Engineer: The target is a phage replication initiation protein of the NGO0469 family, from Burkholderiaceae.

Target sequence: MKISQFSNRSRFPLITAGQHPAICVGVADLGTQTSVFDGRPSIGRKLMMFYSVLDQVDPKSGRPLSLAGMRSATMHPMGRLRRDVEGWLGTFADQGAANDFDLKHLVGRQCQLIIKHTGNPVAPRALIAAVLPTLSNVITSQAVNDNLYFSLEKPDMNVFEQLPGRVQRMIEASPEWQSIVSAA

Starting minibinder: SIRAIYLAVLRELAEYIRKKMNEHKDNPAKYRRYQRILELIERVEGGEITRAELRELPELVDEVRYENDDFDDDEDFPLYPDDDDDDDPFFRRQ

Analyst: All structures and binding outcomes here are computed predictions, untested by experiment.

Engineer: The first trial is D74→Y + L79→Y. Binder D74 forms a salt bridge with target K46 and contacts M70, R71 and S72, while binder L79 rests against target F50, A68 and P164. What happens?

Analyst: The pair is predicted to be tolerated, and the starting design remains the running best. Y74 loses the salt bridge but hydrogen-bonds to target R80. Y79 keeps target F50 and P164 and adds a backbone hydrogen bond with S66. Gains and losses may roughly cancel.

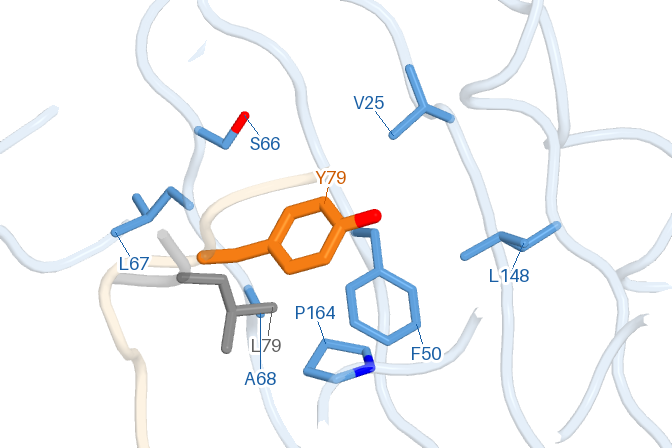
L79→Y near target F50, S66 and P164, with the old side chain gray, the new one orange and target residues blue. Here and below, any dashes link polar atoms that lie close in one sampled model; the text counts only contacts that most of the models share.

Engineer: What about D76→I + F77→D, in the binder's strand? D76 forms salt bridges with target R71 and R80. F77 lies against target M48 and R166 and pairs its backbone with A68.

Analyst: Computed binding holds about level. The binder repositions, and both new residues only graze the target. The contacts don't explain why giving up so much costs so little.

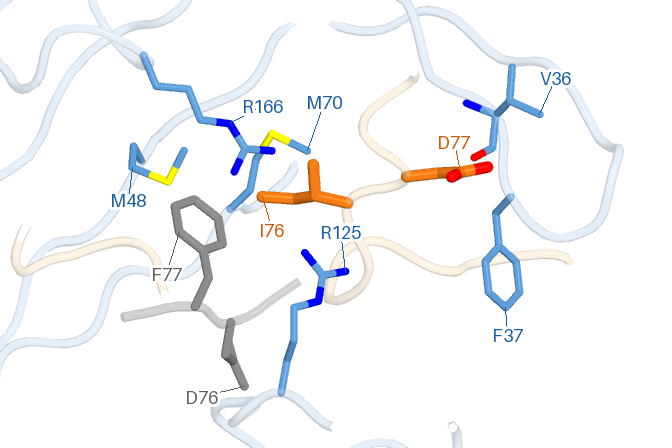
D76→I + F77→D with target V36, M48, M70 and R125, the old binder overlaid on the new pose.

Engineer: Next is F71→Y + Y80→P + R92→S, in the binder's loops. F71 touches target M78, Y80 contacts target F12 and P13, and R92 brushes that same F12.

Analyst: These are predicted to be tolerated. Y71 keeps target M78, as a similar ring might, while P80 and S92 make no lasting contact. That suggests the contacts around target F12 are dispensable here.

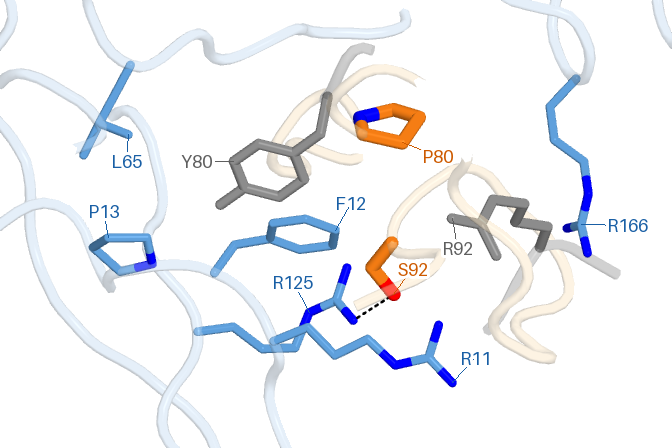
Y80→P + R92→S near target F12 and P13.

Engineer: And Y6→A + L13→K, in the binder's first helix? Y6 hydrogen-bonds to the backbone of target T32 and lies against T34, A173 and P175. L13 covers target P41, S42 and I43.

Analyst: Computed binding goes down sharply, and no reliable bound arrangement emerges. Alanine removes a broad ring and its hydrogen bond, while lysine brings charge to a largely nonpolar patch. Either could be responsible.

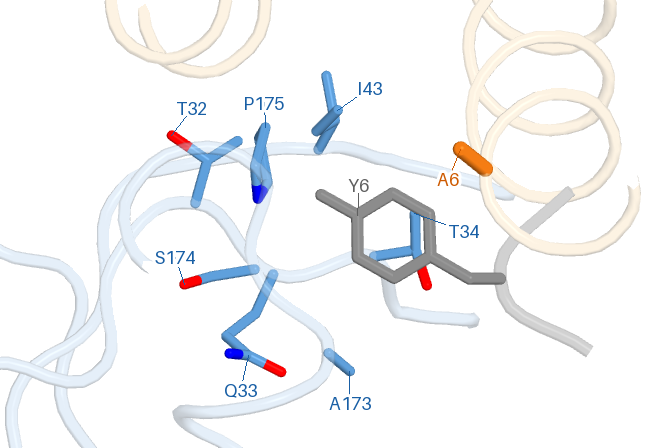
Y6→A near target T32, T34, A173 and P175, overlaid on the earlier pose.

Engineer: How does I49→L + Y66→V + P78→Q fare? Binder I49 grazes target P175, Y66 leans on target H76, and P78 lightly touches target S66 and L67.

Analyst: There is little change in computed binding. The binder resettles, with L49 off the target and V66 still against H76. Q78 hydrogen-bonds to the backbone of target P13 and I15, but losses elsewhere, including binder Y6 against target P175, may offset that.

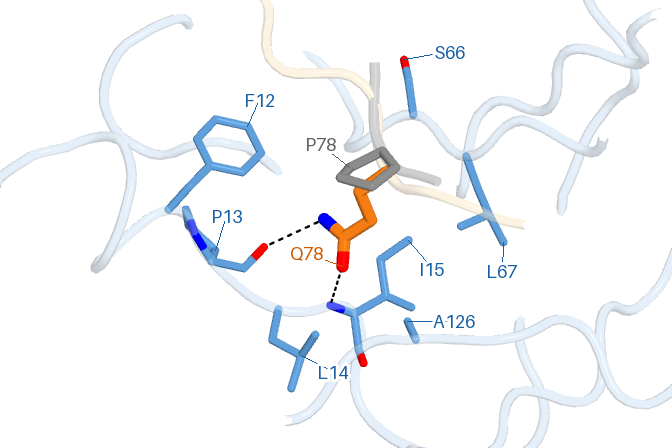
P78→Q near target P13, L14 and I15.

Engineer: Then comes R51→D + D73→P + F77→I. Binder R51 and D73 form salt bridges with target E153 and K46 respectively, and F77 sits against target M48, A68 and R166.

Analyst: The set is predicted to be tolerated. In an altered pose, D51 hydrogen-bonds to target S179 and P73 loses touch. I77 preserves the backbone pairing with target A68, which needs no aromatic ring. Neither salt bridge appears indispensable.

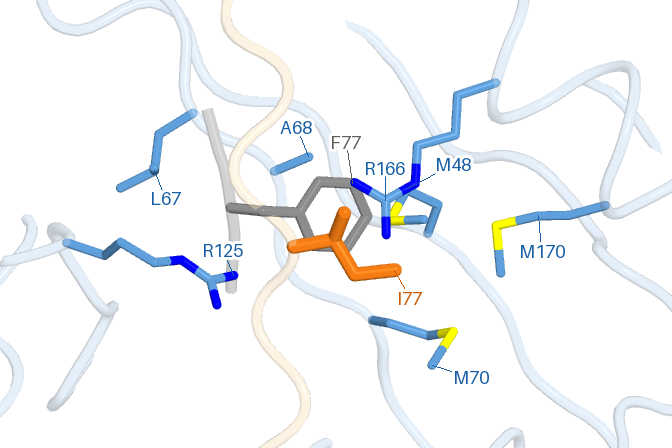
F77→I near target A68, M70 and R166.

Engineer: What about replacing prolines, with P58→L + P78→G? P58, in the binder's third helix, sits against target G44. P78 follows the binder's strand and skims target S66 and L67.

Analyst: Computed binding goes up, and this becomes the running best. L58 still covers target G44, and G78 lightly touches L67, A68 and L127. The binder shifts, its R3 hydrogen-bonding to the backbone of target A173, while its stretch around D74 and D76 sits more loosely. Leucine may steady the helix and glycine may free the loop, but their effects can't be separated.

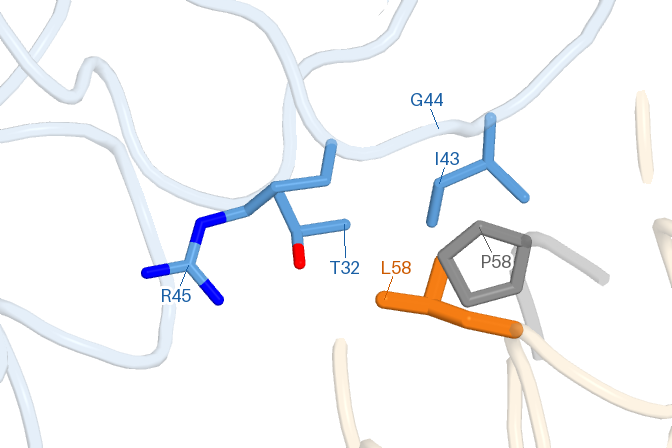
P58→L near target I43 and G44.

Engineer: On that new design, what does Y16→K + I49→V do? Binder Y16 lies along target R40 and P41, and I49 is just within reach of target P175.

Analyst: Computed binding stays much the same, so neither is kept. The pose adjusts, K16 retains target P41 but not R40, and V49 still grazes P175. Lysine's long carbon chain may partly stand in for the ring.

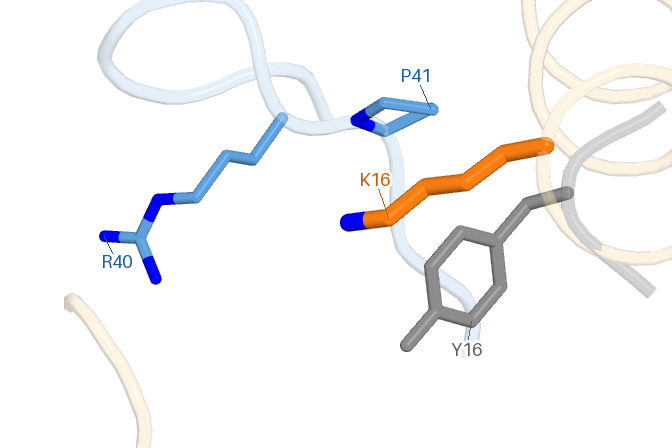
Y16→K beside target R40 and P41.

Engineer: And Y16→F + L79→I + F90→L? Binder Y16 has those same partners, L79 now only skims target S66, L67 and A68, and F90 brushes target R166.

Analyst: This is predicted to be tolerated, with no clear gain. F16 keeps both neighbours, suggesting that the hydroxyl is unnecessary. As the binder moves, I79 settles against target F50 and A68, and L90 makes no stable contact.

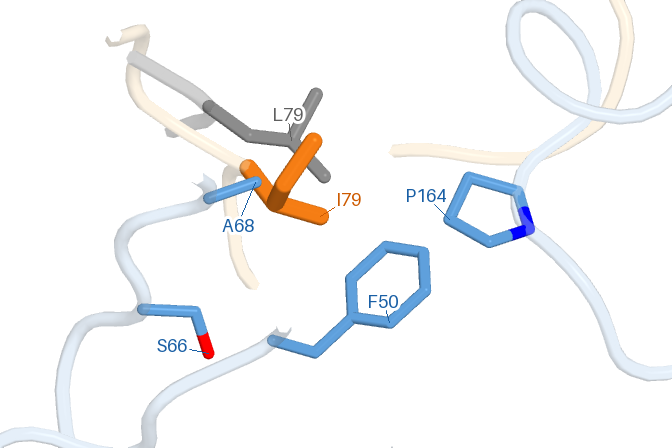
L79→I near target F50 and A68.

Engineer: Next is V61→N + D74→E. V61, in the binder's third helix, rests on target I43. Binder D74 has faint contacts with target F37, M70 and R80.

Analyst: The pair is predicted to be severely damaging. The binder is displaced, N61 hydrogen-bonds to the backbone of target I43, and E74 holds no contact. Binder R3 also loses target A173. A polar amide may be a poor substitute for valine against isoleucine, though the longer acid could contribute.

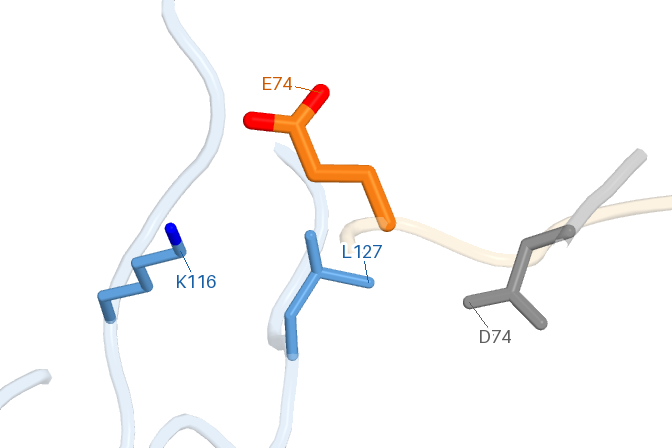
D74→E with target K116 and L127, the old binder overlaid on the new pose.

Engineer: What about D83→P + F90→R + R92→V, in the binder's tail? D83 and F90 graze target R166, and R92 grazes target R125.

Analyst: Computed binding hardly moves, although the pose does. None of the new residues stays in touch with the target. The old contacts are probably too slight to be missed.

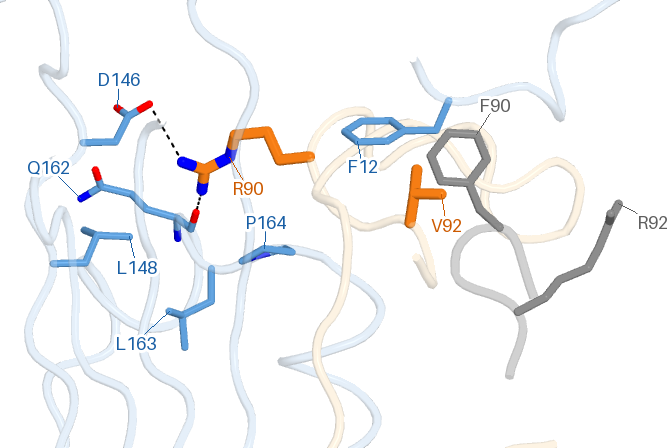
F90→R + R92→V with target F12, L163 and P164, the old binder overlaid on the new pose.

Engineer: How about L57→N + L79→K? Binder L57 lightly touches target I43, and L79 skims target S66, L67 and A68.

Analyst: Computed binding goes down steeply, leaving no dependable placement for the binder. L57 may support the helix facing target I43 more than its slight contact suggests. Alternatively, lysine may suit the nonpolar surface near target F50 poorly, where tyrosine and isoleucine are accepted.

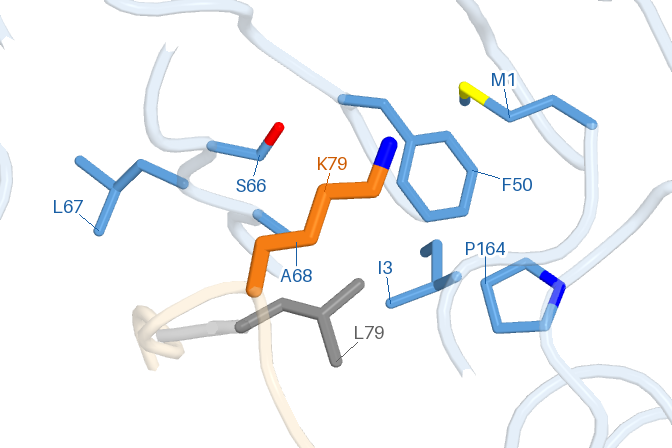
L79→K near target F50, S66, A68 and P164.

Engineer: Now L13→V + Y80→I. Binder L13 spans target P41, S42 and I43, while Y80 makes only glancing contact with target S66 and R125.

Analyst: These are predicted to be very damaging. The binder shifts, V13 merely brushes target P41 and S42, and I80 meets target F12. Since proline at binder position 80 is tolerated in the starting design, I suspect the valine, which is shorter and less suited to a helix. It isn't tested alone, though.

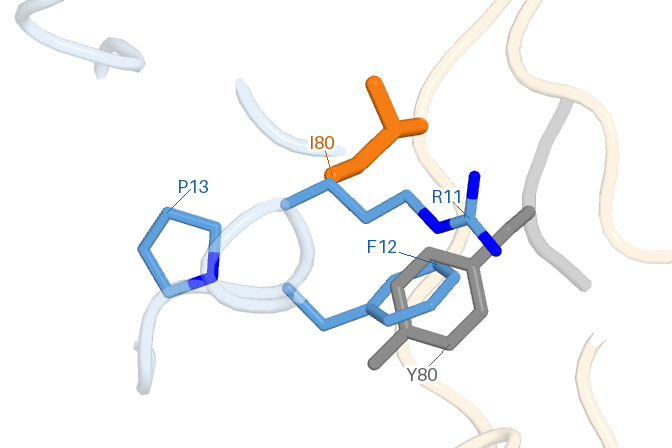
Y80→I near target R11, F12 and P13, the old binder overlaid on the new pose.

Engineer: What follows from E12→P + D76→S? E12, in the binder's first helix, lies against target P41. Binder D76 only just reaches target R125.

Analyst: Computed binding goes down a long way, with no trustworthy complex. Proline lacks the backbone NH that a helix needs and could distort this contact face. Serine removes a charge, but so does the tolerated D76→I in the starting design, which makes proline the likelier cause.

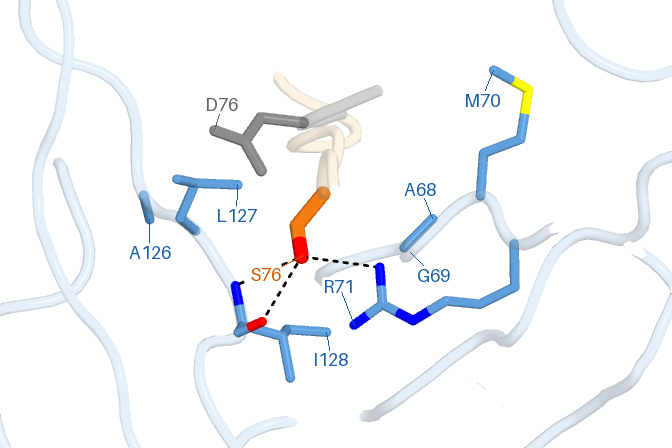
D76→S near target M70, R71, L127 and I128.

Engineer: And L79→F + P81→G + F90→V? Binder L79 skims target S66 through A68, P81 has no regular partner, and F90 brushes target R166.

Analyst: Computed binding is essentially unchanged. F79 nestles against target F50, A68, P164 and V167 and forms a backbone hydrogen bond with S66. G81 stays free, and V90 grazes target R125. The patch seems to accept a ring without rewarding the extra contact.

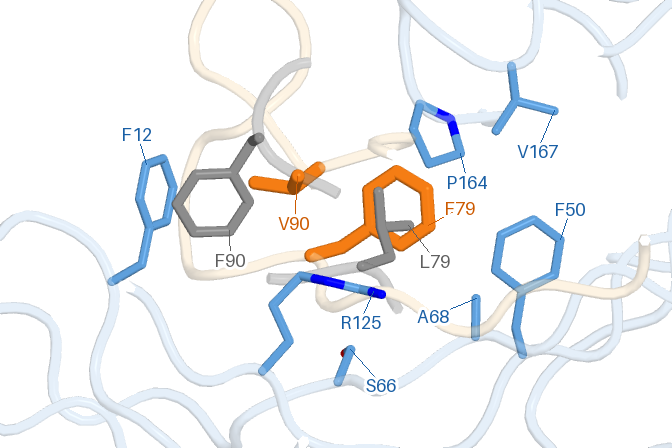
L79→F + F90→V near target F50, R125, P164 and V167.

Engineer: What about D74→L + P81→A? Binder D74 sits loosely by target F37, M70 and R80, and P81 is clear of the target.

Analyst: The prediction is that this is strongly damaging. L74 only brushes target R71, A81 makes no contact, and the binder rearranges, its R3 leaving target A173. Aspartate may suit this basic neighbourhood or help shape the loop. Charge alone is an incomplete explanation, since variants containing glutamate and tyrosine here fare badly and neutrally, respectively.

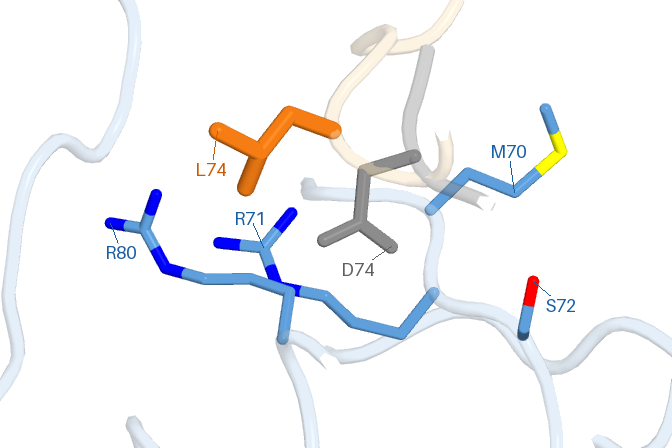
D74→L near target M70, R71, S72 and R80.

Engineer: Next is V44→L + P81→E + F90→Y. V44, in the binder's second helix, just reaches target P175. Binder P81 has no partner, and F90 grazes target R166.

Analyst: This is predicted to be advantageous and becomes the running best. L44 sits firmly against target P175, Y90 lies against target R125, and E81 makes no lasting contact. The binder resettles, its R65 hydrogen-bonding to target S72 and its D73 meeting target F37. Leucine's longer reach and tyrosine's fit against arginine may help, but no change is isolated.

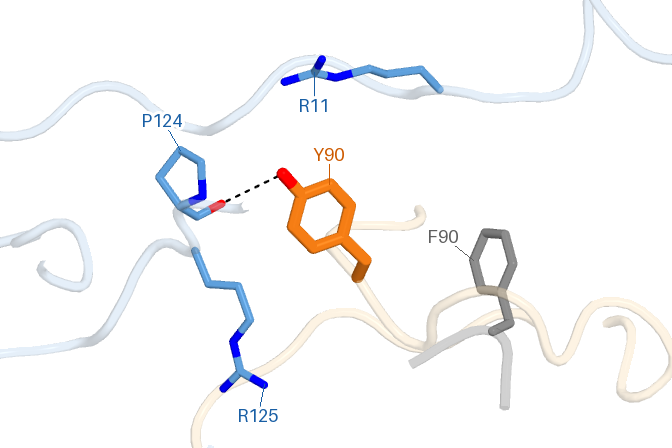
F90→Y near target R11, P124 and R125, the old binder overlaid on the new pose.

Engineer: From there, what does L57→R + Y90→G do? Binder L57 lightly touches target I43, and Y90 rests against target R125.

Analyst: Computed binding goes down drastically, and the binder has no credible docked position. Glycine removes the ring, but other replacements at binder position 90 are tolerated in the preceding running best. Both trials that make L57 polar or charged fare badly, which points tentatively to that leucine.

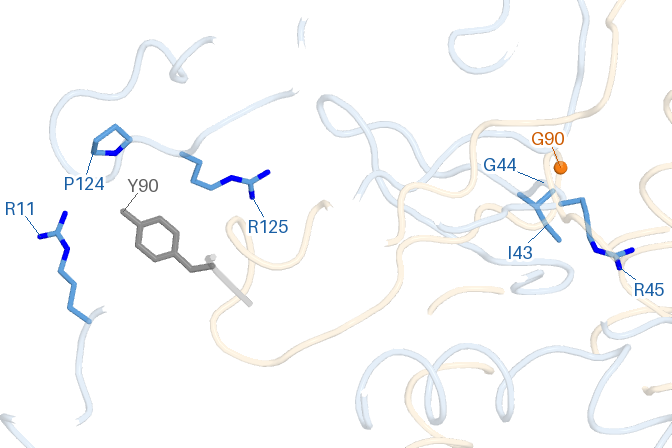
Y90→G with target R11, P124 and R125, overlaid on the earlier pose.

Engineer: Which design is best overall?

Analyst: The one carrying V44→L + P58→L + P78→G + P81→E + F90→Y. Its predicted binding is far better than the start's, and its interface is modelled with confidence.

Final sequence: SIRAIYLAVLRELAEYIRKKMNEHKDNPAKYRRYQRILELIERLEGGEITRAELRELLELVDEVRYENDDFDDDEDFGLYEDDDDDDDPYFRRQ

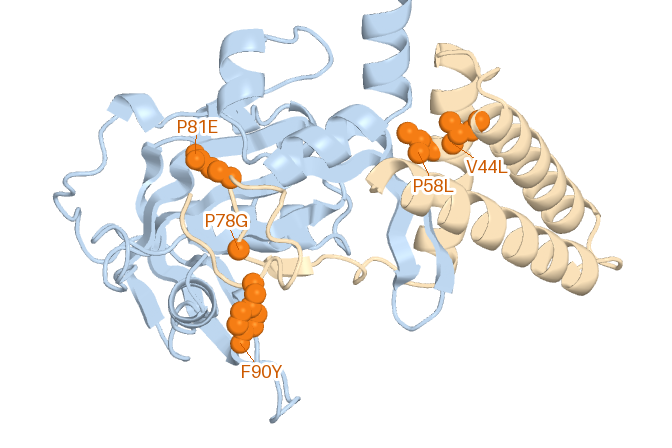
The final complex, with the target pale blue, the binder pale orange and side chains that differ from the start as orange spheres.

Engineer: So what does this target want from a binder?

Analyst: The predictions favor a largely nonpolar helical face: binder Y6 by target T32, T34 and A173, L13 and V61 by target I43, and L57 nearby. The improved designs add leucines against target G44 and P175, a glycine after the binder's strand, and glutamate and tyrosine in the tail, all supported only in combination.

Alongside the helices, binder E75 and F77 pair their backbones with target M70 and A68, while aspartates meet target R40, K46 and R71. Several of these contacts seem replaceable, but D74 is safest retained. Binder position 79, by target F50, accepts nonpolar or aromatic side chains, and the tail is fairly permissive.

The predictions argue against shrinking binder Y6 or L13, putting polar or charged side chains at positions 13, 57 or 61, and placing proline within the first helix. Each of those warnings is inferred from paired changes.